# Reading a Thioesterase Surface, One Design at a Time

The target is a bacterial thioesterase domain-containing protein, and the sequence shown may be just one domain of it. Thioesterases cut thioester bonds. The binder is a 67-residue miniprotein.

Target sequence: MPSEYKLRRRVQFYETDVAGIVHFSWFFRYMEEAEHALWREAGLSIHPPESDIGWPRVAASCDFHGALRFEDEFDVSIRVEAVTRKTIRYACLLTRGDTKIATGSLTIACVRKRPNQSMESIEIPADIAARFQVSSHE

Starting binder: RRLMRLEIRRIPLKPGSDDPSDIRYDVVIEYDTDGNGEPDPDDQEFHILTLAEFIALMDRLAAEQAQ

Predicted structure:
């Protein structure tokens, strides 16, 4: 049962601005890539076709400590920080070698999708909740 | 001023609605003006935004950080 995952990336040119530094919005995209990879490691797709379960992002944050530049190789470490009855929250750490680049948090909520109706906030199905372990890291 | 922290929360105005007009974005922006690792309490932004306003804010922030 995975509680964490480390994604390795290399900065692409289209991720950088005129100063050659990764645009801040890409940090959220990197964290989302790591989230999806964690779900795949758990044997799940976060948005399978035809599912009536949805996972809207309800919160995201990032603290920016250092820059990433074109061709930098970096890691995105993601861990499950909390699982409530209705939400999953992750903690993320972006590093280039030993250098801290950013820390972040993502939170998703569980809903039932219905055609032509409002989405309903629901409890996380037990079989999904069982796939994730809360990390005991500090 | 250098972007230190960006927080975004999605606030539904109607429970369960996925209509974009029923969603607001609570945004907190903190800046570090001298690189000391502490947010400057006089240089913070707090917003509650529609989708269009949120996109505009993100575009403005991106332009400012690119210099």
């Amino acid at each position: 049962m995975p509680s964490e995952y480390k994604l390795r990336r290399r900065v692409q040119f289209y991720e950088t601005d005129v100063a050659g530094i990764v645009h801040f919005s890409w940090f959220f995209r990197y964290m989302e890539e790591a989230e999806h990879a964690l779900w795949r490691e758990a044997g799940l797709s976060i948005h399978p076709p035809e599912s009536d379960i949805g996972w809207p992002r309800v919160a995201a944050s990032c603290d920016f400590h250092g820059a990433l530049r074109f061709e930098d190789e970096f890691d995105v470490s993601i861990r499950v920080e909390a699982v409530t009855r209705k939400t999953i929250r992750y903690a993320c750490l972006l590093t280039r070698g030993d250098t801290k680049i950013a820390t972040g948090s993502l939170t998703i909520a569980c809903v039932r999708k219905r055609p032509n109706q409002s989405m309903e906030s629901i409890e996380i199905p037990a079989d999904i909740a069982a796939r994730f372990q809360v990390s005991s890291h500090e | 001023r250098r972007l230190m922290r960006l927080e975004i929360r999605r606030i539904p105005l109607k429970p369960g609605s996925d209509d974009p007009s029923d969603i607001r974005y609570d945004v907190v922006i903190e800046y570090d003006t001298d690189g000391n690792g502490e947010p400057d309490p006089d240089d913070q932004e707090f917003h509650i935004l529609t989708l269009a306003e949120f996109i505009a804010l993100m575009d403005r922030l991106a332009a400012e950080q690119a210099q």

The site centers on an exposed edge strand of the target, running from Val58 to Phe64. The binder's first strand lies alongside it, and its residues 4, 6, 8 and 10 pair backbone to backbone with the target's Phe64, Cys62, Ala60 and Val58. Beside this strand, the target's Phe24 and Phe28 offer a greasy patch, which the binder's Leu3, Leu6, Met58 and Leu61 cover in part. The binder's Arg5 forms a salt bridge with the target's Asp63, and its Gly16 pairs with the target's Met119.

Everything here is computed: the structures are models and the rankings come from a model's own score of the interface, so no binding has been measured. Each design is compared with the parent, the best design so far.

## 1. Arg9, Gly16 and Leu61

The mutations are Arg9→Phe, Gly16→Thr and Leu61→Trp. In the parent, Arg9 only grazes the target's Val58 and Ala59, Gly16 pairs with Met119, and Leu61 rests on Phe24. Together, these mutations would impair recognition of the target. True?

True: recognition is predicted to be much impaired, and the parent stays. The model finds no arrangement it trusts, so there are no new contacts to read. Bulk at the glycine may be part of the trouble, but the three changes can't be separated.

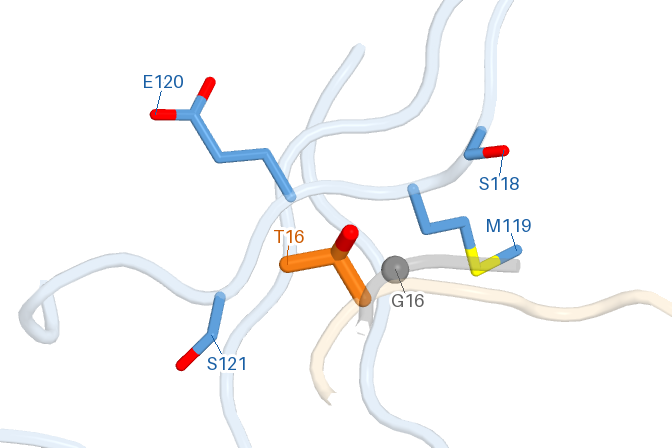
Gly16→Thr near the target's Ser118, Met119, Glu120 and Ser121, with the old side chain gray, the new one orange and the target's residues blue. Here and below, any dashes link polar atoms that lie close in one sampled model; the description keeps to bonds found in a majority of the models.

## 2. Leu6, Arg9 and Gln65

Now Leu6→Tyr, Arg9→Lys and Gln65→Glu. Leu6 sits against the target's Phe24 and Phe28 while its backbone pairs with Cys62. Arg9 and Gln65 make only light contact, Gln65 with Asp17. Would this trio tighten or loosen the grip on the target?

Loosen it, by a wide margin, the model predicts, so the parent is kept. Again no reliable pose emerges. Tyrosine is larger and more polar than leucine, which may suit the greasy patch poorly, though the other two mutations could contribute.

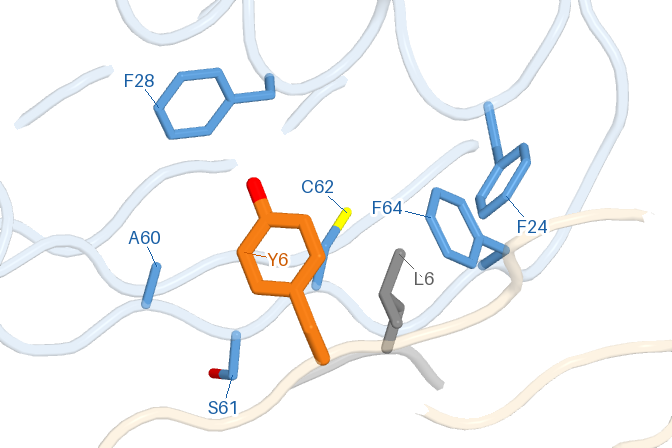
Leu6→Tyr near the target's Phe24, Phe28, Ala60, Ser61, Cys62 and Phe64.

## 3. Glu7 and Arg10

This design carries Glu7→Trp and Arg10→Glu. Glu7 lies on the target's Ser61; Arg10 pairs with Val58 through its backbone and covers it with its side chain. Will the target be bound less tightly?

Yes, far less tightly by prediction, and the parent holds. Trp7 still lies on Ser61, and Glu10 keeps the backbone pairing but no longer covers Val58. A short, charged side chain probably offers little to a greasy valine.

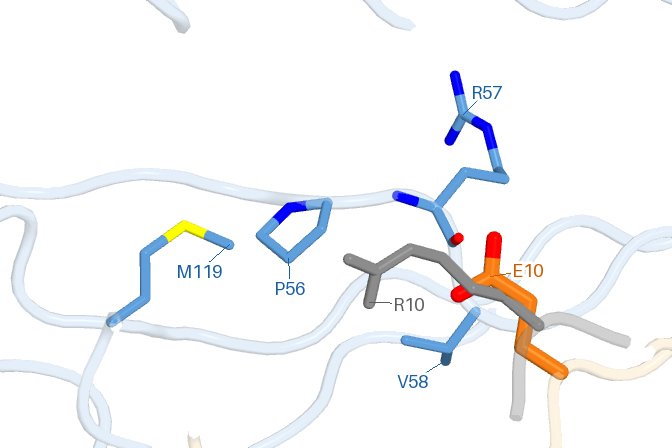
Arg10→Glu near the target's Pro56, Arg57, Val58 and Met119.

## 4. Met4, Arg10 and Asp18

The mutations are Met4→Ile, Arg10→Trp and Asp18→Leu. Met4 pairs with the target's Phe64, Arg10 pairs with and covers Val58, and Asp18 just brushes Met119. Can this variant out-bind the parent?

Yes, it is predicted to, and all three mutations carry forward in a new parent. Ile4 and Trp10 keep their backbone pairings. Trp10 also spreads over the target's Arg57, Val58, Ala59 and Ala60, while Leu18 now covers Met119. The added greasy surface is a likely reason, though no single mutation can claim the gain.

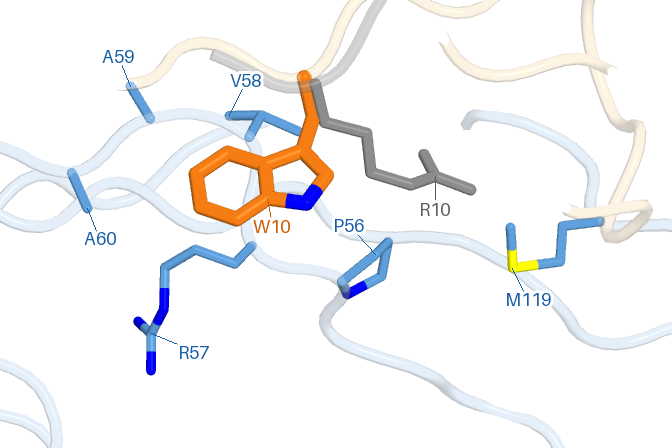
Arg10→Trp near the target's Pro56, Arg57, Val58, Ala59, Ala60 and Met119.

## 5. Arg5, Glu7 and Leu61

Take Arg5→Leu, Glu7→Lys and Leu61→Ala. Arg5 holds the target's Asp63 in a salt bridge, Glu7 touches Ser61, and Leu61 covers Phe24. These mutations would impair recognition. True?

True, and the predicted impairment is large; the parent is unchanged. No dependable pose comes back. Leucine can't answer the charge on Asp63, a plausible cause, but alanine at 61 also gives up greasy surface.

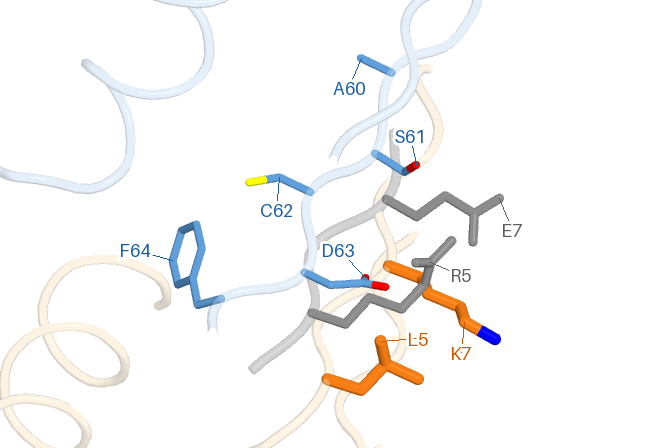
Arg5→Leu and Glu7→Lys near the target's Ala60, Ser61, Cys62, Asp63 and Phe64.

## 6. Leu3 and Trp10

Here Leu3→Ile joins Trp10→Met. Leu3 nestles against the target's Phe24 and Phe64, and Trp10 spans Arg57 to Ala60. Would the pair tighten or loosen the grip?

Loosen it, according to the model, so neither mutation is kept. Ile3 touches the same two phenylalanines, but Met10 covers only Val58. The binder's Gln65 gains hydrogen bonds to the backbone of the target's Val22 and Phe24, apparently without making up the difference. The lost aromatic surface is the likeliest reason.

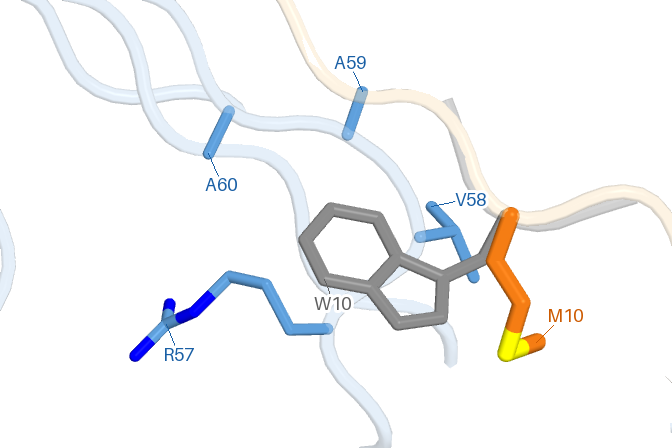
Trp10→Met near the target's Arg57, Val58, Ala59 and Ala60.

## 7. Ile4, Glu7 and Trp10

The mutations are Ile4→Ala, Glu7→Ser and Trp10→Pro. Ile4 pairs with the target's Phe64, Glu7 sits on Ser61, and Trp10 both pairs with Val58 and covers its neighbors. Will the target be bound less tightly?

Yes, less tightly in the model's estimate, and the parent remains. Ala4 still pairs, Ser7 makes only light contact, and Pro10 touches Val58 without the backbone hydrogen bond. Proline generally fits poorly in paired strands, which may explain much of the drop.

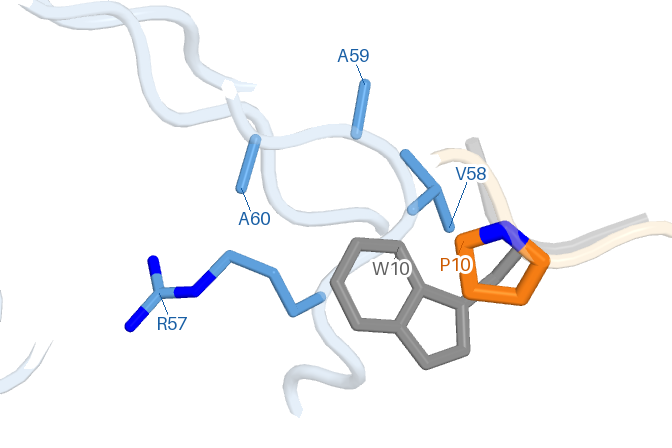
Trp10→Pro near the target's Arg57, Val58, Ala59 and Ala60.

## 8. Leu3, Leu61 and Ala66

Now Leu3→Val, Leu61→Phe and Ala66→Arg. Leu3 covers the target's Phe24 and Phe64, Leu61 covers Phe24, and Ala66 grazes Asp17. Can this variant out-bind the parent?

No, it is predicted to fall far short, and the parent stays. Val3 and Phe61 keep their phenylalanine contacts, and Phe61 adds a hydrogen bond from its backbone to His23. Elsewhere, though, Gly16 loses its pairing with Met119, and Met58 and Ala62 lose their packing on Phe24 and His23. The binder seems to have shifted; why is unclear.

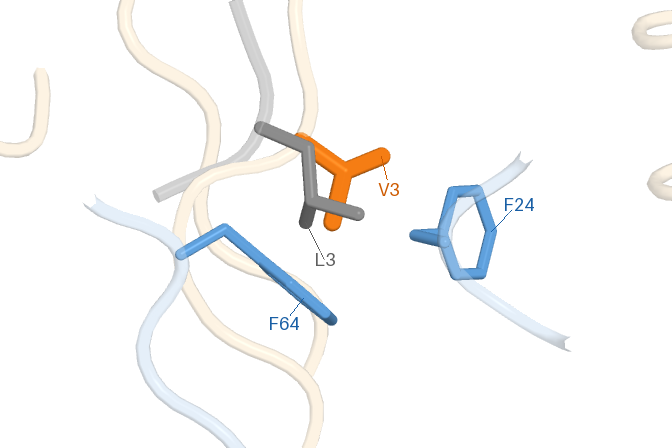
Leu3→Val near the target's Phe24 and Phe64.

## 9. Leu3 and Ile4

This design swaps Leu3→Ile and Ile4→Val. Leu3 rests on the target's Phe24 and Phe64, and Ile4 pairs with Phe64. The two mutations would impair recognition. True?

True, by prediction, and the parent is retained. Yet every listed contact at both positions survives, so the contacts don't explain the loss.

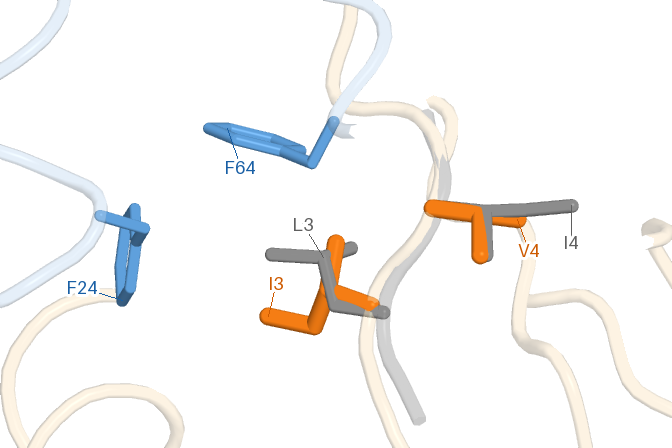
Leu3→Ile and Ile4→Val near the target's Phe24 and Phe64.

## 10. Leu3 and Leu18

Consider Leu3→Arg with Leu18→Tyr. Leu3 covers the target's Phe24 and Phe64; Leu18 covers Met119. Would the pair tighten or loosen the grip?

Neither, likely: the two designs rank about level, and the parent is kept. Arg3 retains Phe64 but gives up Phe24. Tyr18 reaches the target's Pro56, Val58, Ala109 and Val111, and pairs with Met119. Those broad aromatic contacts may offset what is lost at position 3.

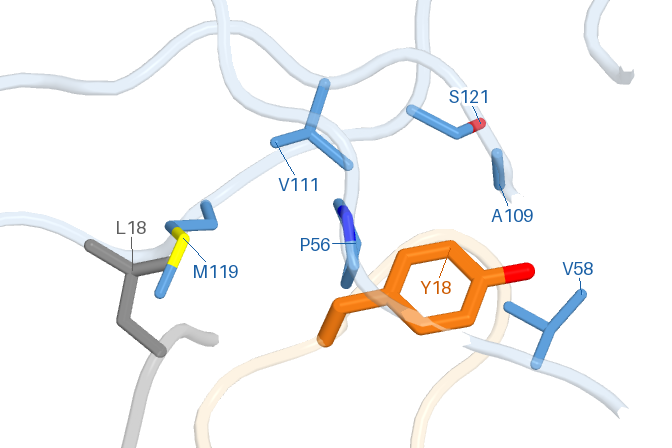
Leu18→Tyr near the target's Pro56, Val58, Ala109, Val111, Met119 and Ser121, with the old binder laid onto the new pose.

## 11. Glu7, Gly16 and Gln67

The mutations are Glu7→Tyr, Gly16→Leu and Gln67→Tyr. Glu7 lies on the target's Ser61, Gly16 pairs with Met119, and Gln67 has no steady contact. Will the target be bound less tightly?

Yes, the prediction is for weaker binding, so the parent stands. Tyr7 still meets Ser61 and Tyr67 touches nothing steadily. Leu16 covers Ser118, Met119 and Glu120 but loses the backbone pairing, which may cost more than the new packing returns.

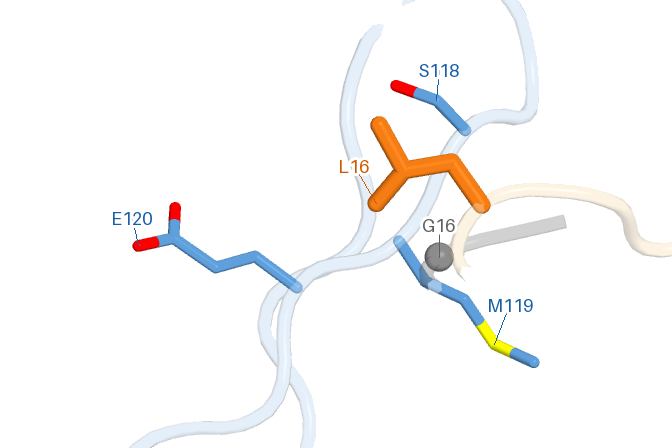
Gly16→Leu near the target's Ser118, Met119 and Glu120.

## 12. Ile8 and Ala62

Ile8→Tyr comes with Ala62→Glu. Ile8 pairs with the target's Ala60, and Ala62 sits on His23. Can the double variant out-bind the parent?

Yes, the model expects so, and both mutations carry forward in the new parent. Tyr8 keeps the pairing and covers Ala59 and Ala60. Glu62 hydrogen-bonds to the target's His23 and Ser25. A larger aromatic side chain and a new polar partner are both plausible contributors, but they aren't tested apart.

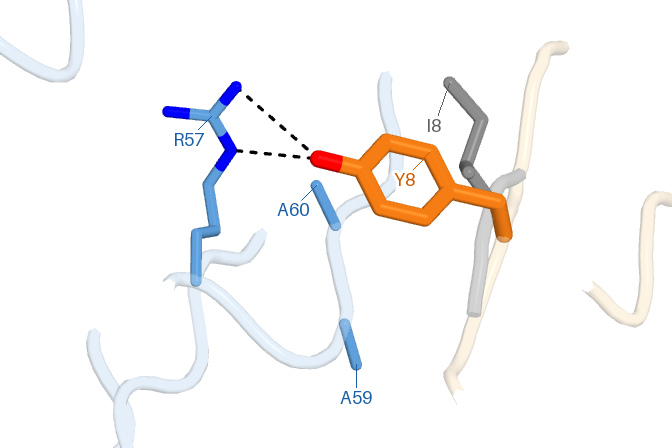
Ile8→Tyr near the target's Arg57, Ala59 and Ala60.

## 13. Leu6, Glu7 and Met58

Now Leu6→Val, Glu7→Met and Met58→Lys. Leu6 covers the target's Phe24 and Phe28 and pairs with Cys62, Glu7 meets Ser61, and Met58 grazes Phe24. These mutations would impair recognition. True?

True, with a large predicted loss, and the parent stays. Locally little is missing: Val6 keeps its contacts and adds Phe64, Met7 keeps Ser61, and Lys58 lies on Phe24. But Glu62 loses its hydrogen bond to His23, and Gln67 loses one from its backbone to Asp17. Those losses may contribute without fully explaining the drop.

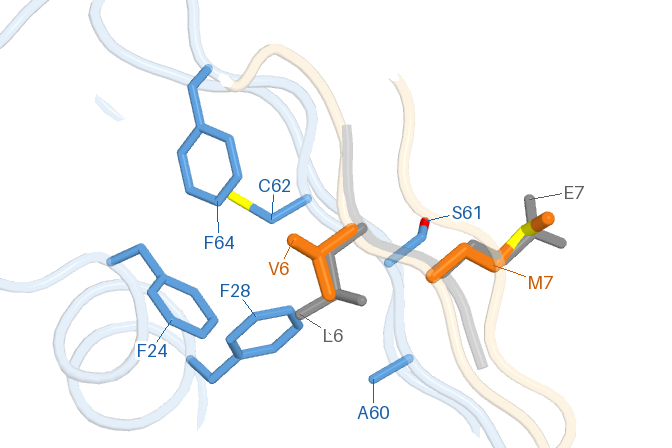
Leu6→Val and Glu7→Met near the target's Phe24, Phe28, Ala60, Ser61, Cys62 and Phe64.

## 14. Glu7, Arg9 and Glu62

Take Glu7→Ala, Arg9→Ile and Glu62→Asp. Glu7 touches the target's Ser61, Arg9 touches Ala59, and Glu62 hydrogen-bonds to His23 and Ser25. Would the trio tighten or loosen the grip?

Loosen it considerably, the model predicts; the parent is unchanged. Ala7 and Ile9 keep their contacts. Asp62 holds His23 but loses Ser25, perhaps because its side chain is shorter. That seems a small change for so large a drop, so much remains unexplained.

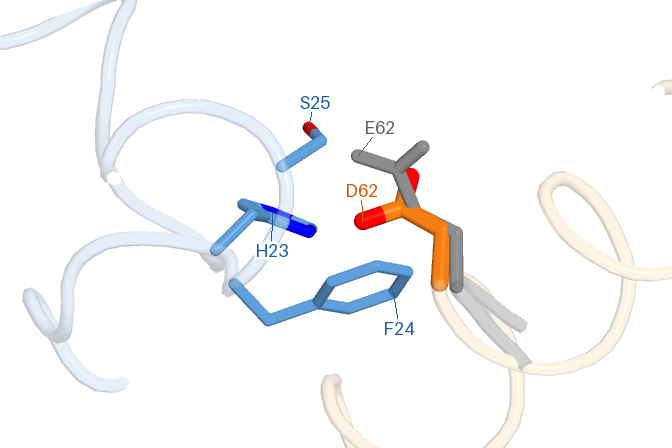
Glu62→Asp near the target's His23, Phe24 and Ser25.

## 15. Asp19, Ile55 and Asp59

The mutations are Asp19→Asn, Ile55→His and Asp59→Glu. Asp19 skims the target's Ser118 and Met119, while Ile55 and Asp59 have no steady contact. Will the target be bound less tightly?

No, more tightly by prediction, and all three mutations enter the new parent. Asn19 packs against Ser118, and its side chain hydrogen-bonds to the backbone of Met119. His55 and Glu59 still touch nothing steadily. Asparagine's uncharged, polar side chain may suit this spot, though the other two can't be ruled out as contributors.

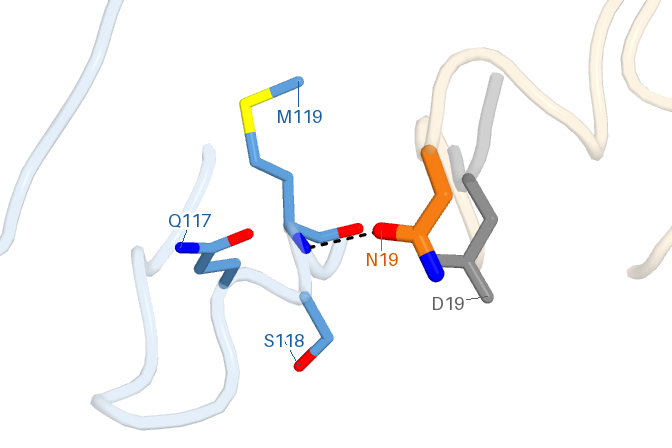
Asp19→Asn near the target's Gln117, Ser118 and Met119.

## 16. Tyr8, Leu18 and Glu62

Here Tyr8→Ile, Leu18→Asp and Glu62→Ala. Tyr8 hydrogen-bonds to the target's Arg57 and covers Ala59 and Ala60. Leu18 covers Val111 and Ser121, and Glu62 hydrogen-bonds to His23 and Ser25. Can this variant out-bind the parent?

No, it is predicted to fall short, and the parent holds. Ile8 keeps only its pairing with Ala60, Asp18 touches Met119, and Ala62 touches His23. Lost side-chain hydrogen bonds and greasy contact probably share the blame.

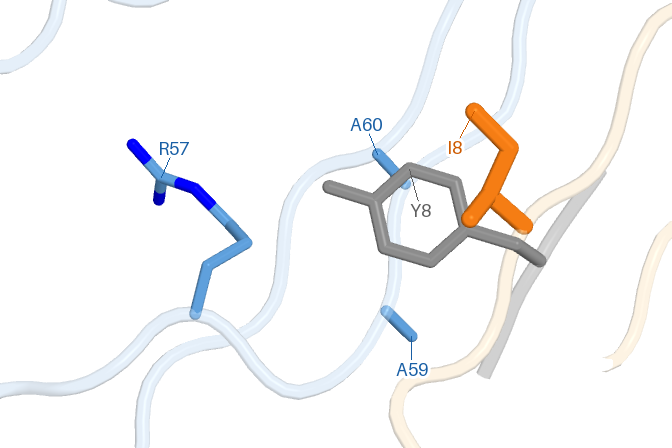
Tyr8→Ile near the target's Arg57, Ala59 and Ala60.

## 17. Tyr8 and Trp10

Tyr8→Ile now comes with Trp10→Arg. Tyr8 contacts the target's Arg57, Ala59 and Ala60; Trp10 covers Pro56 and Val58. The pair would impair recognition. True?

True, the model predicts weaker recognition, so the parent remains. Both backbone pairings persist, and Arg10 still covers Val58, but Pro56 and the side-chain contacts of Tyr8 are gone. Less aromatic surface is the probable reason.

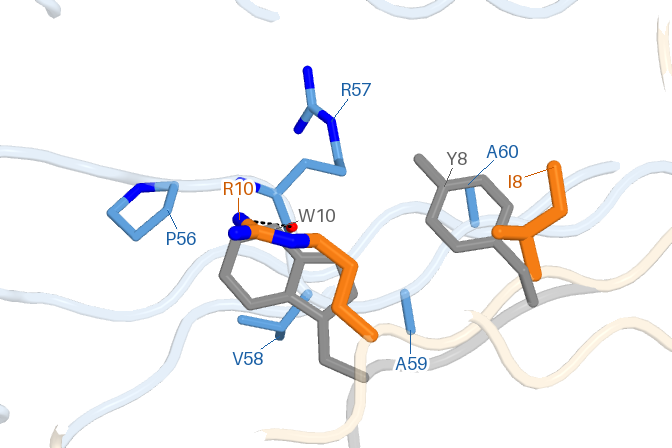
Tyr8→Ile and Trp10→Arg near the target's Pro56, Arg57, Val58, Ala59 and Ala60.

## 18. Arg5 and Gly16

The mutations are Arg5→Asn and Gly16→Gln. Arg5 forms a salt bridge with the target's Asp63, and Gly16 pairs with Ser121. Would they tighten or loosen the grip?

Loosen it greatly, by prediction, and the parent stays. Asn5 hydrogen-bonds to Asp63 and to the backbone of Cys62, and Gln16 keeps its pairing. What's missing is the positive charge facing Asp63, a likely cause, though Gln16 may add to the loss.

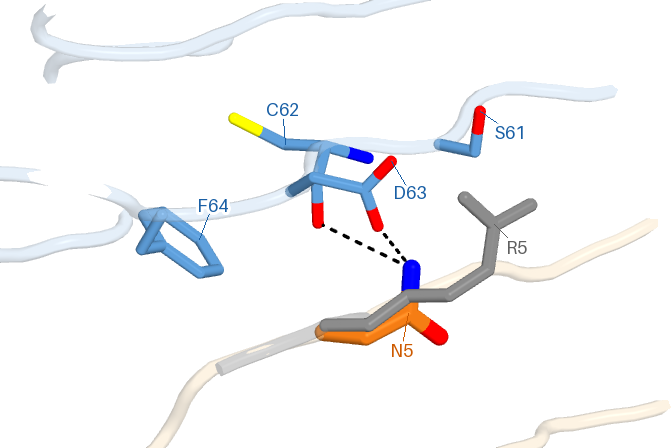
Arg5→Asn near the target's Ser61, Cys62, Asp63 and Phe64.

## The best design

The overall best is the parent established in design 15, predicted to be far better than the starting binder. It carries Met4→Ile, Ile8→Tyr, Arg10→Trp, Asp18→Leu, Asp19→Asn, Ile55→His, Asp59→Glu and Ala62→Glu.

Final binder: RRLIRLEYRWIPLKPGSLNPSDIRYDVVIEYDTDGNGEPDPDDQEFHILTLAEFHALMERLEAEQAQ

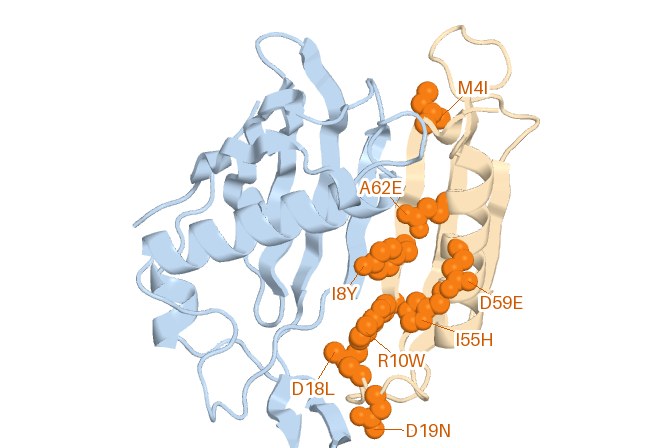
The whole final complex, with the target pale blue, the binder pale orange and the side chains that differ from the start shown as orange spheres.

## What this target wants from a binder

The predictions favor a binder strand paired along the target's Val58 to Phe64, with side chains matched to each neighbor. Because every design combined mutations, these lessons are leanings rather than proofs.

Position 5 appears to want arginine for the target's Asp63; both designs without it ranked far lower. Positions 3, 6 and 61 favor leucine against the phenylalanines. Similar greasy residues often kept those contacts yet ranked lower in company with other changes, while arginine at 3 tied alongside Tyr18. Positions 8 and 10 favor large aromatics, tyrosine and tryptophan, and glutamate at 10 is best avoided.

In the loop, glycine at 16 looks safest, position 18 favors a greasy or aromatic side chain over aspartate, and asparagine at 19 looks promising. On the helix, glutamate at 62 suits the target's His23 and Ser25 better than alanine or the shorter aspartate seem to.

Glu7 and Arg9 deserve caution: every design that replaced either one ranked lower, though the contacts rarely say why.